The binder covers a patch made of a helix near the start of the target's chain, the loop after it, and a neighbouring turn between two strands. The target is a nitroreductase/quinone reductase family protein, or possibly one domain of it, from an unclassified Streptomyces. The binder is an antibody Fv. All structures and outcomes here are predictions, and real binding may differ.

Target sequence: MTSSIEEIITRFRANGGEVGGPFAGKHILLLHTVGRRSGQPLVNPLLYLTEGEALVVAGVNGGAEHDPQWVADLVAAGRATVELPDRQVVVRPYVLRGGDEYDRLYVRLLEYWSDLRAYSARAPRTIPIIKLERLAPAGCRVA

Starting binder: VH: QVQLVQSGAEVKKPGSSVKVSCKVSGGSIRSYLINWVRQAPGQGLEWMGRIAPIVGIANYAQKFQGRVTITADESTSTAYMELSSLRSEDTAVYYCARNDLPFALDIWGQGTMVTVSS VL: DIQMTQSPSSLSASVGDRVTITCQASQDIYTNLNWYQHKPGKAPNLLISDATSLQTGVPSRFSGSGSGTHFTFTISSLQPEDIATYYCQHLNRRRPPTFGQGTKLEIK

Modelled complex:
């Protein structure tokens, strides 16, 4: 019954960013990462919200014991490309695992996506929140 | 190595239909959006539409809405473009093209000449 | 729909010349701009994606720049094999893809 990751990515690309199902009415981005051991390119569909110029995502992994692999892959790379329905942007990750900013963003994510409460309760870890800050295109130097 | 191989040239009468095939070799059609683009003699490139085979979603340019049907057969890794109610203005080379990069058509078929004449 | 306007419609240049073609979008398209080379009797060939990204195997004499609504394609030193028509193209997931009208490049 659940669509595969490949089907979700294809729906995103064919349908102007709308993927349907459990993501109906939600904003989705495709995070492009490289497996840190395999070197293989990966595409990760993620719910997000916008704060200023940043895109905010969470490493939910269905409330599983461990973070999703893309979190570690993203941190190891230090940057990634985000595919939005109408453009792509290069981003730098800032991982939050607690503190005042984490708490504030968690509340915003929960208001946007209430299922996060159940996943947080299930997970034997703090769900990381990642701020994706936009950078200039590849080949430009930014501070 | 992925290649897009199109069906051969066709000569058609006005009022008829044409169906051009585009076979993906060296890979599966599942992972791509297949686009159709044409070029009439002395004219530029014109996007007609596309299909996402794995989910069966097709989109069409407004100009061709109602005359074009784009389909895919996953079992044969082949996409099809059918254009109905042909007129002499539909004489063109028809290309299929893969969209596997986020926002570009990276691999193109060799083209299919369709001539509409009385 | 987003209109793409290329300039010039045709041009003639000598081998070794620097060639510049411009493309203007009717709306902000960020960097969603591609450049294709189309030689008679052949399929179009993607040269540049995302305004500036050179495709694998494309000679370094080709380059692209720009963002927003104004884009530039450059051949730094024209070669005889560069005779073609060049097209800019907008493509994203929400708007129909559109091509510029093309620029026919000839060599004197």
């Amino acid at each position: 019954m659940t669509s595969s990751i490949e089907e979700i990515i294809t729906r995103f690309r064919a349908n102007g960013g709308e993927v349907g199902g459990p993501f109906a009415g939600k904003h989705i981005l495709l995070l492009h990462t490289v497996g840190r051991r395999s070197g293989q390119p990966l595409v990760n569909p993620l719910l997000y919200l916008t704060e200023g110029e940043a895109l905010v995502v969470a490493g939910v992994n269905g409330g599983a014991e461990h973070d999703p692999q893309w979190v570690a892959d993203l941190v190891a790379a230090g940057r990634a490309t985000v595919e939005l329905p109408d453009r792509q942007v290069v981003v730098r990750p800032y991982v939050l695992r607690g503190g005042d900013e984490y708490d504030r963003l968690y509340v915003r994510l929960l208001e946007y996506w209430s299922d996060l409460r159940a996943y947080s309760a299930r997970a034997p870890r703090t769900i990381p929140i990642i701020k994706l800050e936009r950078l200039a295109p590849a080949g430009c130097r930014v501070a | 190595q992925v290649q897009l191989v199109q069906s051969g040239a066709e000569v058609k009468k006005p009022g008829s239909s044409v169906k051009v095939s585009c076979k993906v070799s060296g890979g599966s059609i599942r992972s791509y959006l297949i686009n159709w683009v044409r070029q009439a003699p002395g004219q530029g490139l014109e996007w007609m539409g596309r299909i996402a085979p794995i989910v069966g979603i097709a989109n069409y340019a407004q100009k061709f809405q109602g005359r074009v049907t784009i389909t895919a057969d996953e079992s044969t890794s082949t996409a099809y473009m059918e254009l109905s109610s042909l007129r002499s203005e539909d004489t063109a080379v028809y290309y299929c093209a893969r969209n596997d990069l986020p926002f570009a058509l990276d691999i193109w078929g060799q083209g299919t000449m369709v001539t509409v004449s009385s | 729909d987003i209109q793409m306007t290329q300039s010039p419609s045709s041009l003639s240049a000598s081998v070794g010349d620097r060639v510049t073609i411009t493309c203007q979008a009717s709306q902000d398209i960020y960097t969603n701009l591609n450049w294709y080379q189309h030689k008679p009797g052949k399929a179009p060939n993607l040269l540049i994606s995302d305004a500036t990204s050179l495709q694998t195997g494309v000679p370094s004499r080709f380059s692209g720049s720009g963002s927003g609504t104004h884009f530039t394609f450059t051949i730094s030193s024209l070669q005889p094999e560069d005779i073609a028509t060049y097209y800019c193209q907008h493509l994203n997931r929400r708007r129909p893809p559109t091509f510029g009208q093309g620029t026919k490049l000839e060599i004197k």

Binder residues are marked VH or VL and numbered sequentially along each chain, not by an antibody scheme. Unmarked residues belong to the target. Each candidate is built from and compared with the template, the best design so far.

## Candidate 1

VL Arg93, in CDR-L3, forms a salt bridge with Glu83, lies against the like-charged Arg13, and meets Pro85 through packing and a backbone hydrogen bond. What follows from swapping VL arginine 93 to asparagine?

Result: Computed binding goes up, and this becomes the template. VL Asn93 keeps the packing and backbone bond, while VL Asn92 gains a hydrogen bond to the Asp86 backbone. Relief from repulsion by Arg13 may outweigh the lost salt bridge.

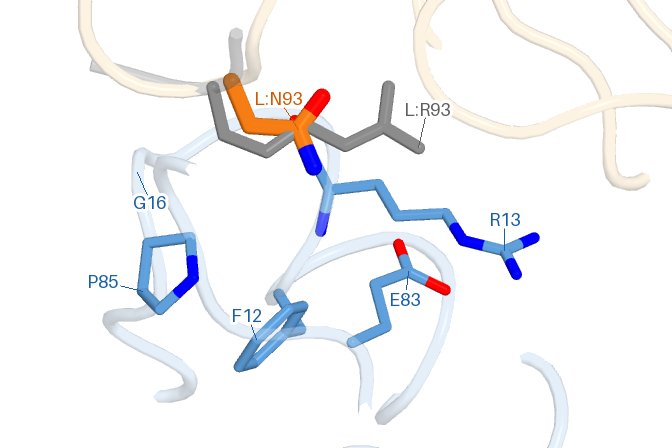
VL arginine 93 to asparagine near Arg13, Glu83 and Pro85, with the old side chain gray, the new one orange and target residues blue. The close-ups each come from a single predicted structure, whose polar contacts are dashed; a bond that most other predictions lack is treated as absent in the text.

## Candidate 2

VH Arg50, in CDR-H2, only grazes Arg13 and Ala14. What does swapping VH arginine 50 to valine do?

Result: Computed binding goes down sharply, and the binder cannot be placed reliably. Such light contacts do not explain this; perhaps a short, branched side chain supports the surrounding loops poorly.

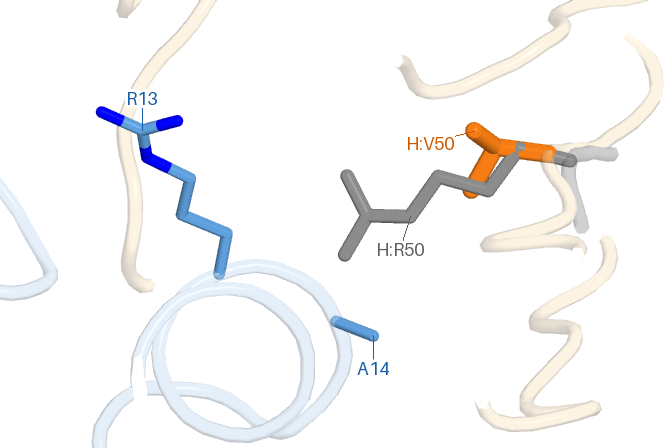
VH arginine 50 to valine, overlaid on the template's pose beside Arg13 and Ala14.

## Candidate 3

What if the same residue, brushing Arg13 and Ala14, is swapped from VH arginine 50 to glutamine?

Result: Computed binding holds about steady, and the template stays. VH Gln50 grazes Ala14, and new hydrogen bonds join VH Asn59 to the Ala14 backbone and the VL Asn93 backbone to Gly16. Length and polarity seem to matter more here than charge.

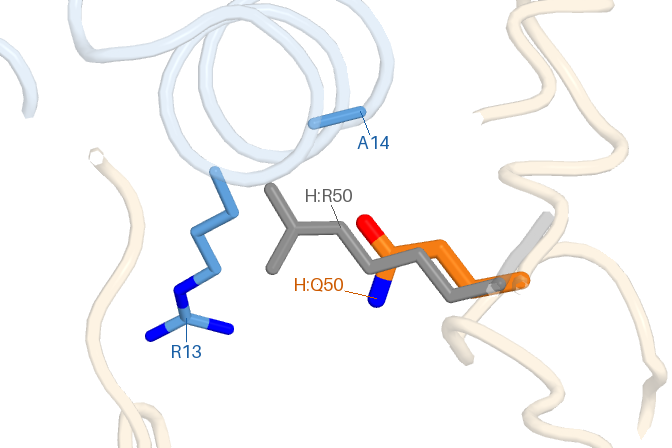
VH arginine 50 to glutamine beside Arg13 and Ala14.

## Candidate 4

VH Ile57, in CDR-H2, rests on Ala14 at the end of the helix. How does VH isoleucine 57 to leucine fare?

Result: Computed binding goes down. VH Leu57 reaches Asn15 as well as Ala14, but VL Asn92 loses its bond to the Asp86 backbone. The altered branching may shift the binder at the expense of that distant contact.

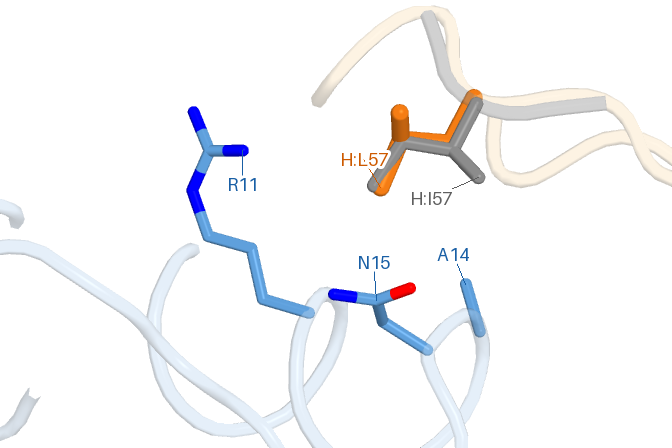
VH isoleucine 57 to leucine near Arg11, Ala14 and Asn15.

## Candidate 5

VL Tyr30, in CDR-L1, lies against Arg87 in the turn. What happens on swapping VL tyrosine 30 to alanine?

Result: The swap sends computed binding down. VL Ala30 still touches Arg87 and VL Asn93 gains a backbone bond to Gly16, but VH Pro102 loses its packing with Gln88. A methyl group probably cannot replace the broad face that an aromatic ring offers an arginine.

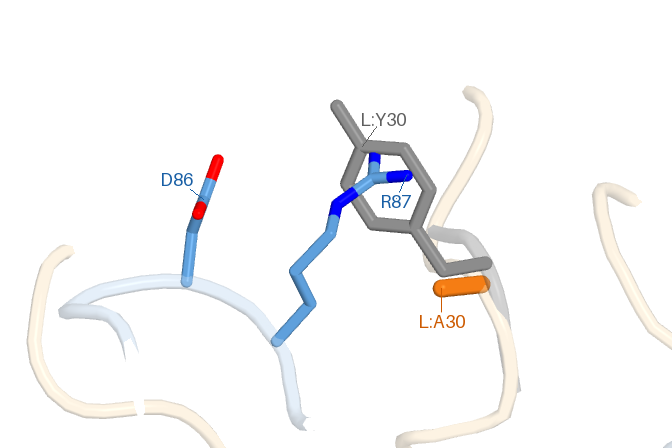
VL tyrosine 30 to alanine beside Asp86 and Arg87.

## Candidate 6

VH Ile57 contacts Ala14, VH Pro102 contacts Glu83 and Gln88, and VL Arg94 lies against Gly16 and Pro85, bonding to the Gly16 backbone. What comes of combining VH isoleucine 57 to methionine, VH proline 102 to leucine and VL arginine 94 to tryptophan?

Result: Computed binding goes far down, with no dependable placement on the target. Tryptophan may be too bulky beside Gly16 and Pro85, but the three effects cannot be separated.

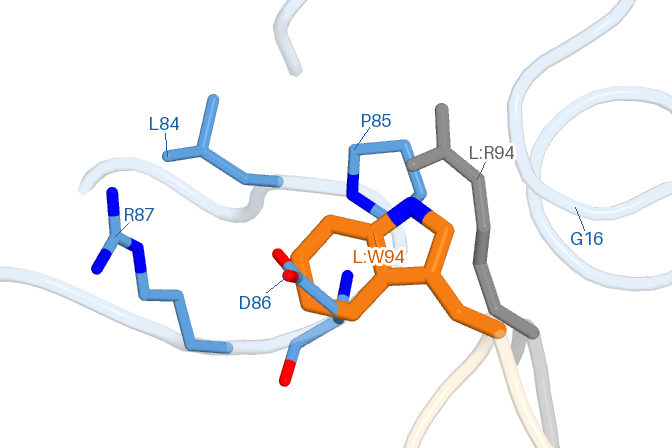
VL arginine 94 to tryptophan, overlaid on the template's pose near Gly16, Pro85 and Asp86.

## Candidate 7

VH Ile54, in CDR-H2, sits on the helix against Glu6, Glu7 and Thr10. What is the effect of VH isoleucine 54 to leucine?

Result: Computed binding goes up, making this the new template. VH Leu54 touches the same residues, and VH Val55 now reaches Thr10 too. Branching farther from the backbone may let the loop settle more snugly against Thr10 and the carbon stems of the glutamates.

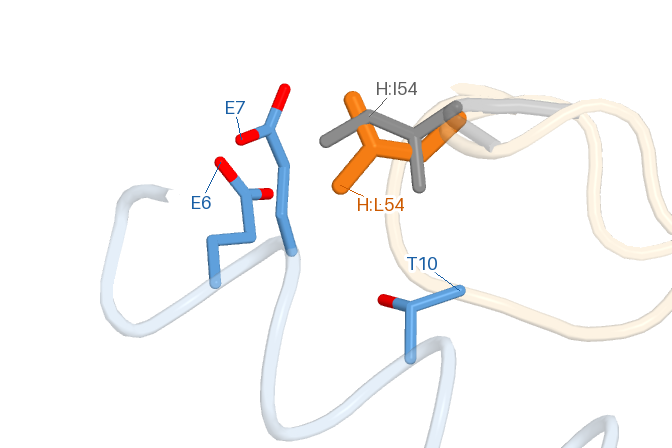
VH isoleucine 54 to leucine against Glu6, Glu7 and Thr10.

## Candidate 8

With VH Leu54 spanning Glu6, Glu7 and Thr10, what does VH leucine 54 to alanine bring?

Result: Down goes computed binding. VH Ala54 reaches only Thr10. A new salt bridge from VH Arg30 to Glu7 and a hydrogen bond from VL Asp50 to Gln88 apparently cannot repay the lost packing.

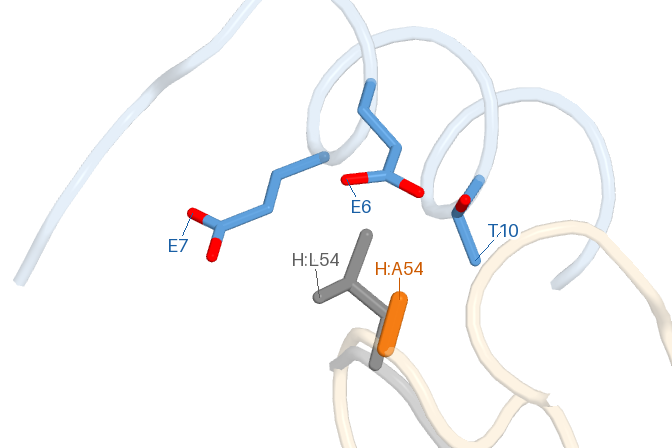
VH leucine 54 to alanine beside Glu6, Glu7 and Thr10.

## Candidate 9

VL Asn92, in CDR-L3, nestles against Asp86 and hydrogen-bonds to its backbone. How does the design respond to VL asparagine 92 to valine?

Result: Computed binding goes down, although VH Phe103 gains contact with Glu83. VL Val92 still touches Asp86, but its side chain cannot hydrogen-bond, which is the likely cost.

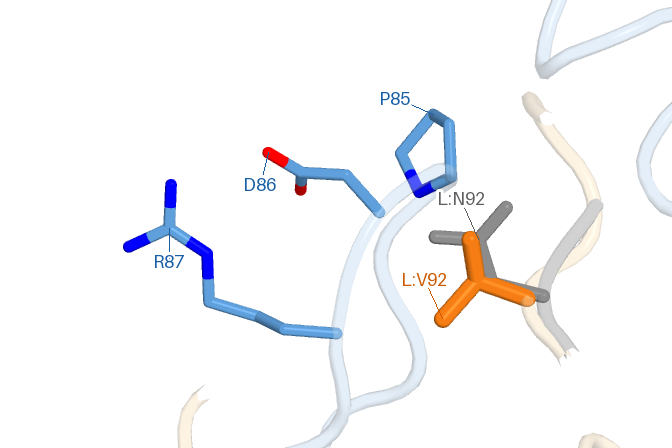
VL asparagine 92 to valine near Pro85, Asp86 and Arg87.

## Candidate 10

VH Ala52 skims Thr10 and Ala14, VH Phe103 lies against Arg87 and Gln88, and VL Tyr30 also meets Arg87. What happens with VH alanine 52 to glutamine, VH phenylalanine 103 to valine and VL tyrosine 30 to aspartate together?

Result: Computed binding goes down steeply, and the binder's position becomes uncertain. Removing both rings from Arg87 is a plausible cause, as is crowding by the glutamine, but neither is isolated.

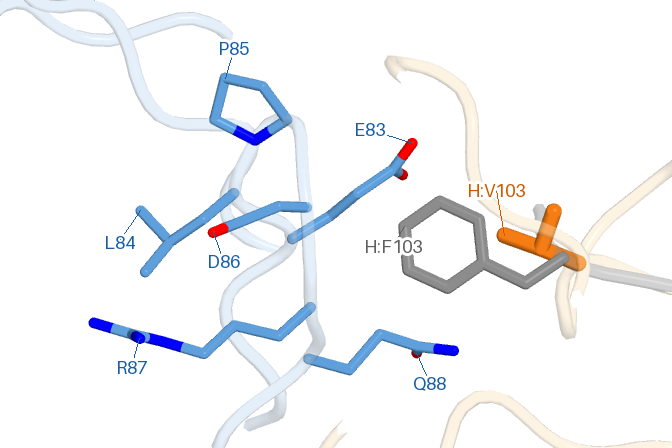
VH phenylalanine 103 to valine, overlaid on the template's pose near Glu83, Arg87 and Gln88.

## Candidate 11

VH Leu54 still covers Glu6, Glu7 and Thr10. Where does VH leucine 54 to phenylalanine lead?

Result: Computed binding goes down. VH Phe54 keeps those contacts, but VH Val55 leaves Glu7 and VL Asn93 loses a hydrogen bond to Glu83. The ring may prop the binder away from the helix, suggesting that this spot suits a medium-sized aliphatic side chain.

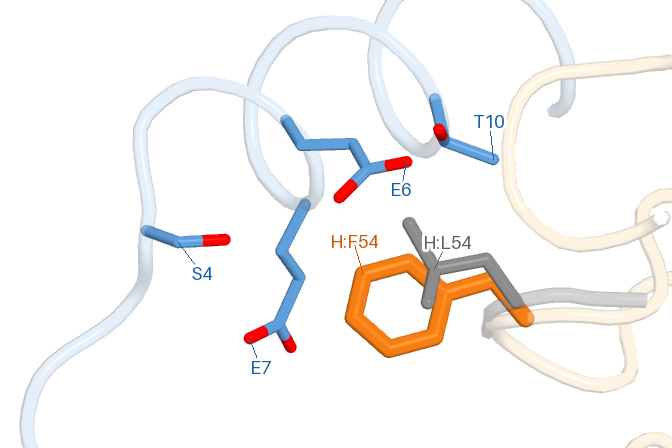
VH leucine 54 to phenylalanine near Glu6, Glu7 and Thr10.

## Candidate 12

VH Leu33, in CDR-H1, touches Arg13, while VH Asn99 and VH Leu101, in CDR-H3, make no lasting target contact. What follows from VH leucine 33 to isoleucine, VH asparagine 99 to arginine and VH leucine 101 to asparagine?

Result: Computed binding goes up, and all three swaps enter the template. VH Ile33 contacts Arg13 and Ala14. VH Arg99 forms a salt bridge with Glu83 and lies against Arg13 despite their like charges, while VH Asn101 makes no steady contact. In addition, VH Arg50 bonds to the Ala14 backbone, VH Ile57 reaches Asn15, and VL Asn93 meets Phe12. The salt bridge and closer packing may both help, but no single swap can be credited.

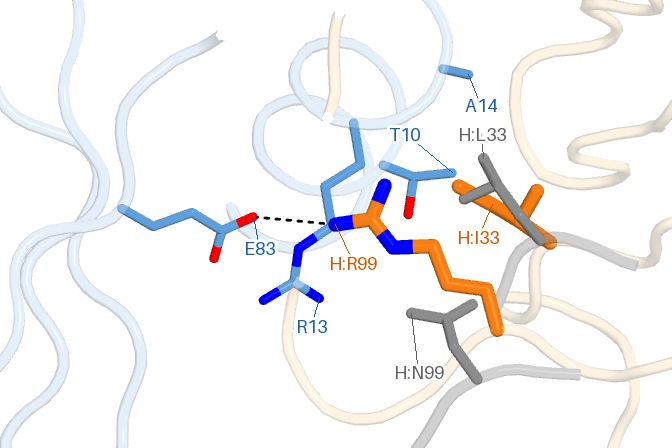
VH leucine 33 to isoleucine and VH asparagine 99 to arginine near Arg13, Ala14 and Glu83.

## Candidate 13

VH Pro102, in CDR-H3, now only brushes Gln88. What does VH proline 102 to valine do?

Result: Computed binding is essentially unchanged, so the template stands. VH Val102 grazes the target's His32 and Gln88, contacts probably too light to matter.

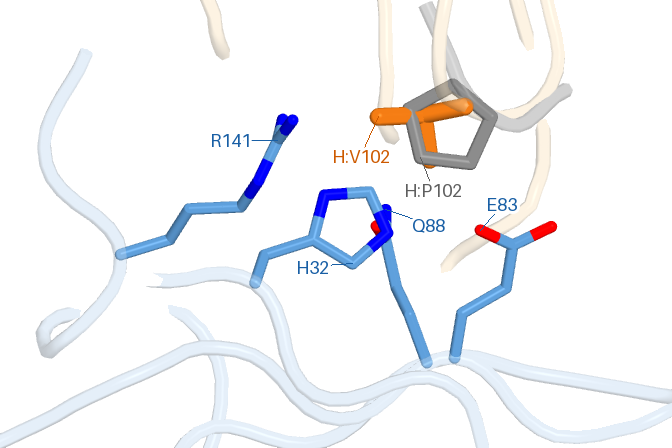
VH proline 102 to valine near the target's His32, Glu83 and Gln88.

## Candidate 14

VH Asp100, also in CDR-H3, has no persistent contact with the target. How does VH aspartate 100 to glycine turn out?

Result: Computed binding stays about level, and the swap is not kept. VH Gly100 makes no steady contact either, and the loop seems to tolerate the lost charge.

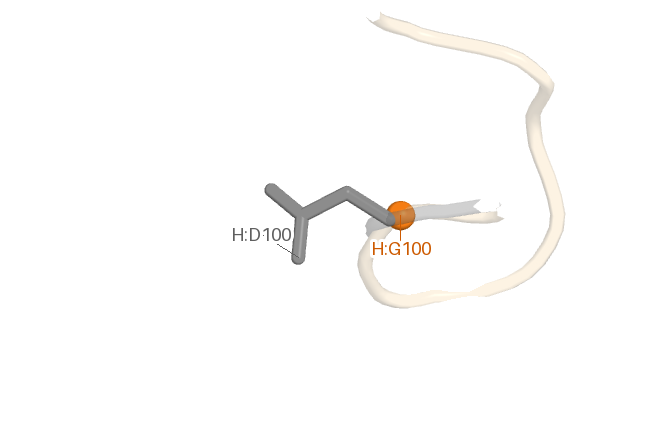
VH aspartate 100 to glycine, with no target residue close enough to draw.

## Candidate 15

VH Ile33 touches Arg13 and Ala14, VH Arg50 bonds to the Ala14 backbone, and VL Tyr30 lies against Arg87. What comes of VH isoleucine 33 to glutamate, VH arginine 50 to lysine and VL tyrosine 30 to arginine?

Result: Computed binding goes down a long way, and no convincing complex emerges. Burying a glutamate or setting an arginine against Arg87 could each be costly, though the cause remains unresolved.

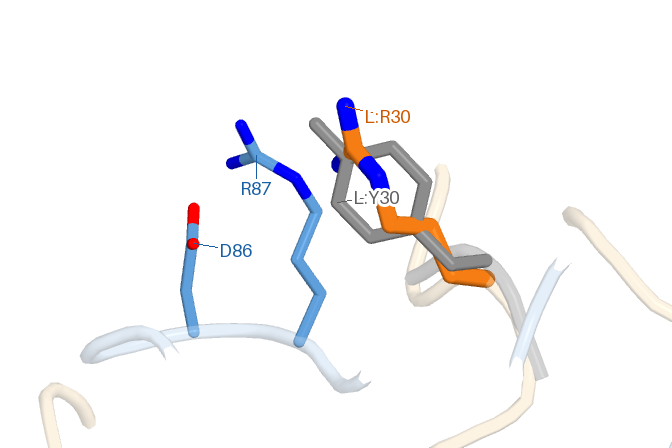
VL tyrosine 30 to arginine beside Asp86 and Arg87.

## Candidate 16

VH Ser31 touches and hydrogen-bonds to Glu6, VL Tyr30 meets Arg87, and VL Asp50 bonds to Gln88. What about VH serine 31 to tyrosine, VL tyrosine 30 to arginine and VL aspartate 50 to leucine?

Result: The drop in computed binding is large, and the binder has no reliable position. The swaps put two hydrogen bonds at risk and bring positive charge to Arg87, any of which might contribute.

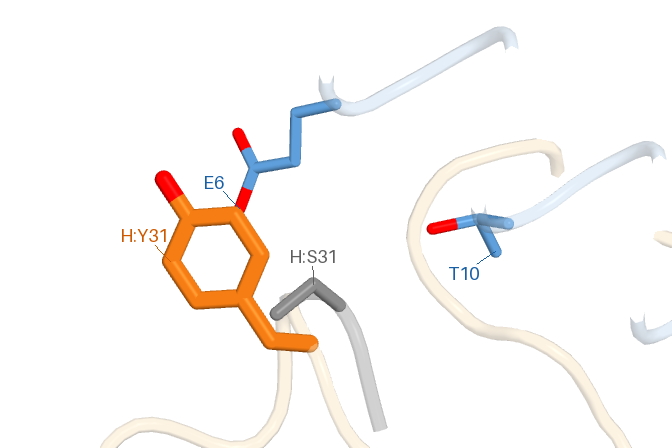
VH serine 31 to tyrosine, overlaid on the template's pose beside Glu6 and Thr10.

## Candidate 17

VL Pro97, in CDR-L3, makes no sustained target contact. What is the effect of VL proline 97 to alanine?

Result: Computed binding hardly moves, and the template is retained. VL Ala97 also lacks steady contact, and the loop appears not to depend on this proline.

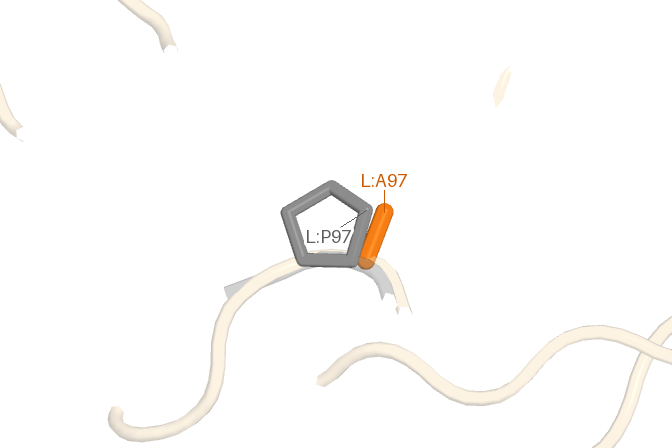
VL proline 97 to alanine, with no target residue near enough to draw.

## What the target wants

The best design is candidate 12, which carries VL Asn93 with VH Ile33, Leu54, Arg99 and Asn101. Its computed binding is far above that of the start, and its interface is predicted with confidence.

Final binder: VH: QVQLVQSGAEVKKPGSSVKVSCKVSGGSIRSYIINWVRQAPGQGLEWMGRIAPLVGIANYAQKFQGRVTITADESTSTAYMELSSLRSEDTAVYYCARRDNPFALDIWGQGTMVTVSS VL: DIQMTQSPSSLSASVGDRVTITCQASQDIYTNLNWYQHKPGKAPNLLISDATSLQTGVPSRFSGSGSGTHFTFTISSLQPEDIATYYCQHLNNRRPPTFGQGTKLEIK

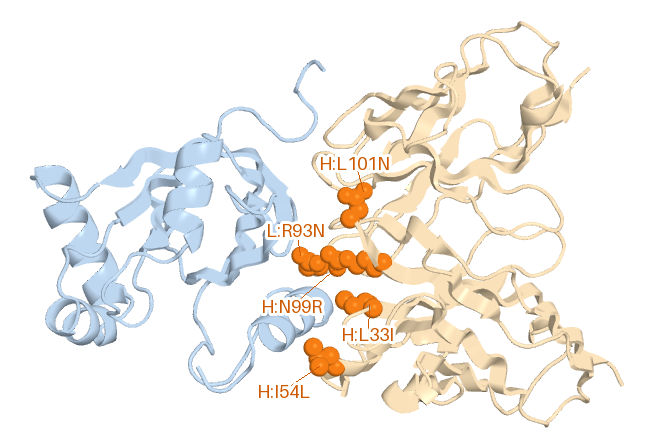
The final complex, with the target pale blue, the binder pale orange and side chains that differ from the start as orange spheres.

Along the helix, the predictions favor medium-sized aliphatic side chains: leucine at VH 54 over Glu6, Glu7 and Thr10, and isoleucine at VH 57 over Ala14. VH Ile33 and Val55 extend this packing, while VH Arg30 and Ser31 engage Glu6. VH 50 appears to need a long polar side chain, with arginine or glutamine serving.

At the turn, they favor asparagines at VL 92 and 93, which hydrogen-bond to the target's exposed backbone, and tyrosine at VL 30 against Arg87. VH Phe103, VL Arg94 and the salt bridge from VH Arg99 to Glu83 also carry the modelled interface, though none is tested alone. VH 100, VH 102 and VL 97 each tolerate the single swap tried.

The predictions argue against valine at VH 50 or VL 92, alanine or phenylalanine at VH 54, leucine at VH 57, and losing the ring at VL 30. They also favor keeping arginine out of VL 93, even though the best design accommodates one near Arg13 at VH 99.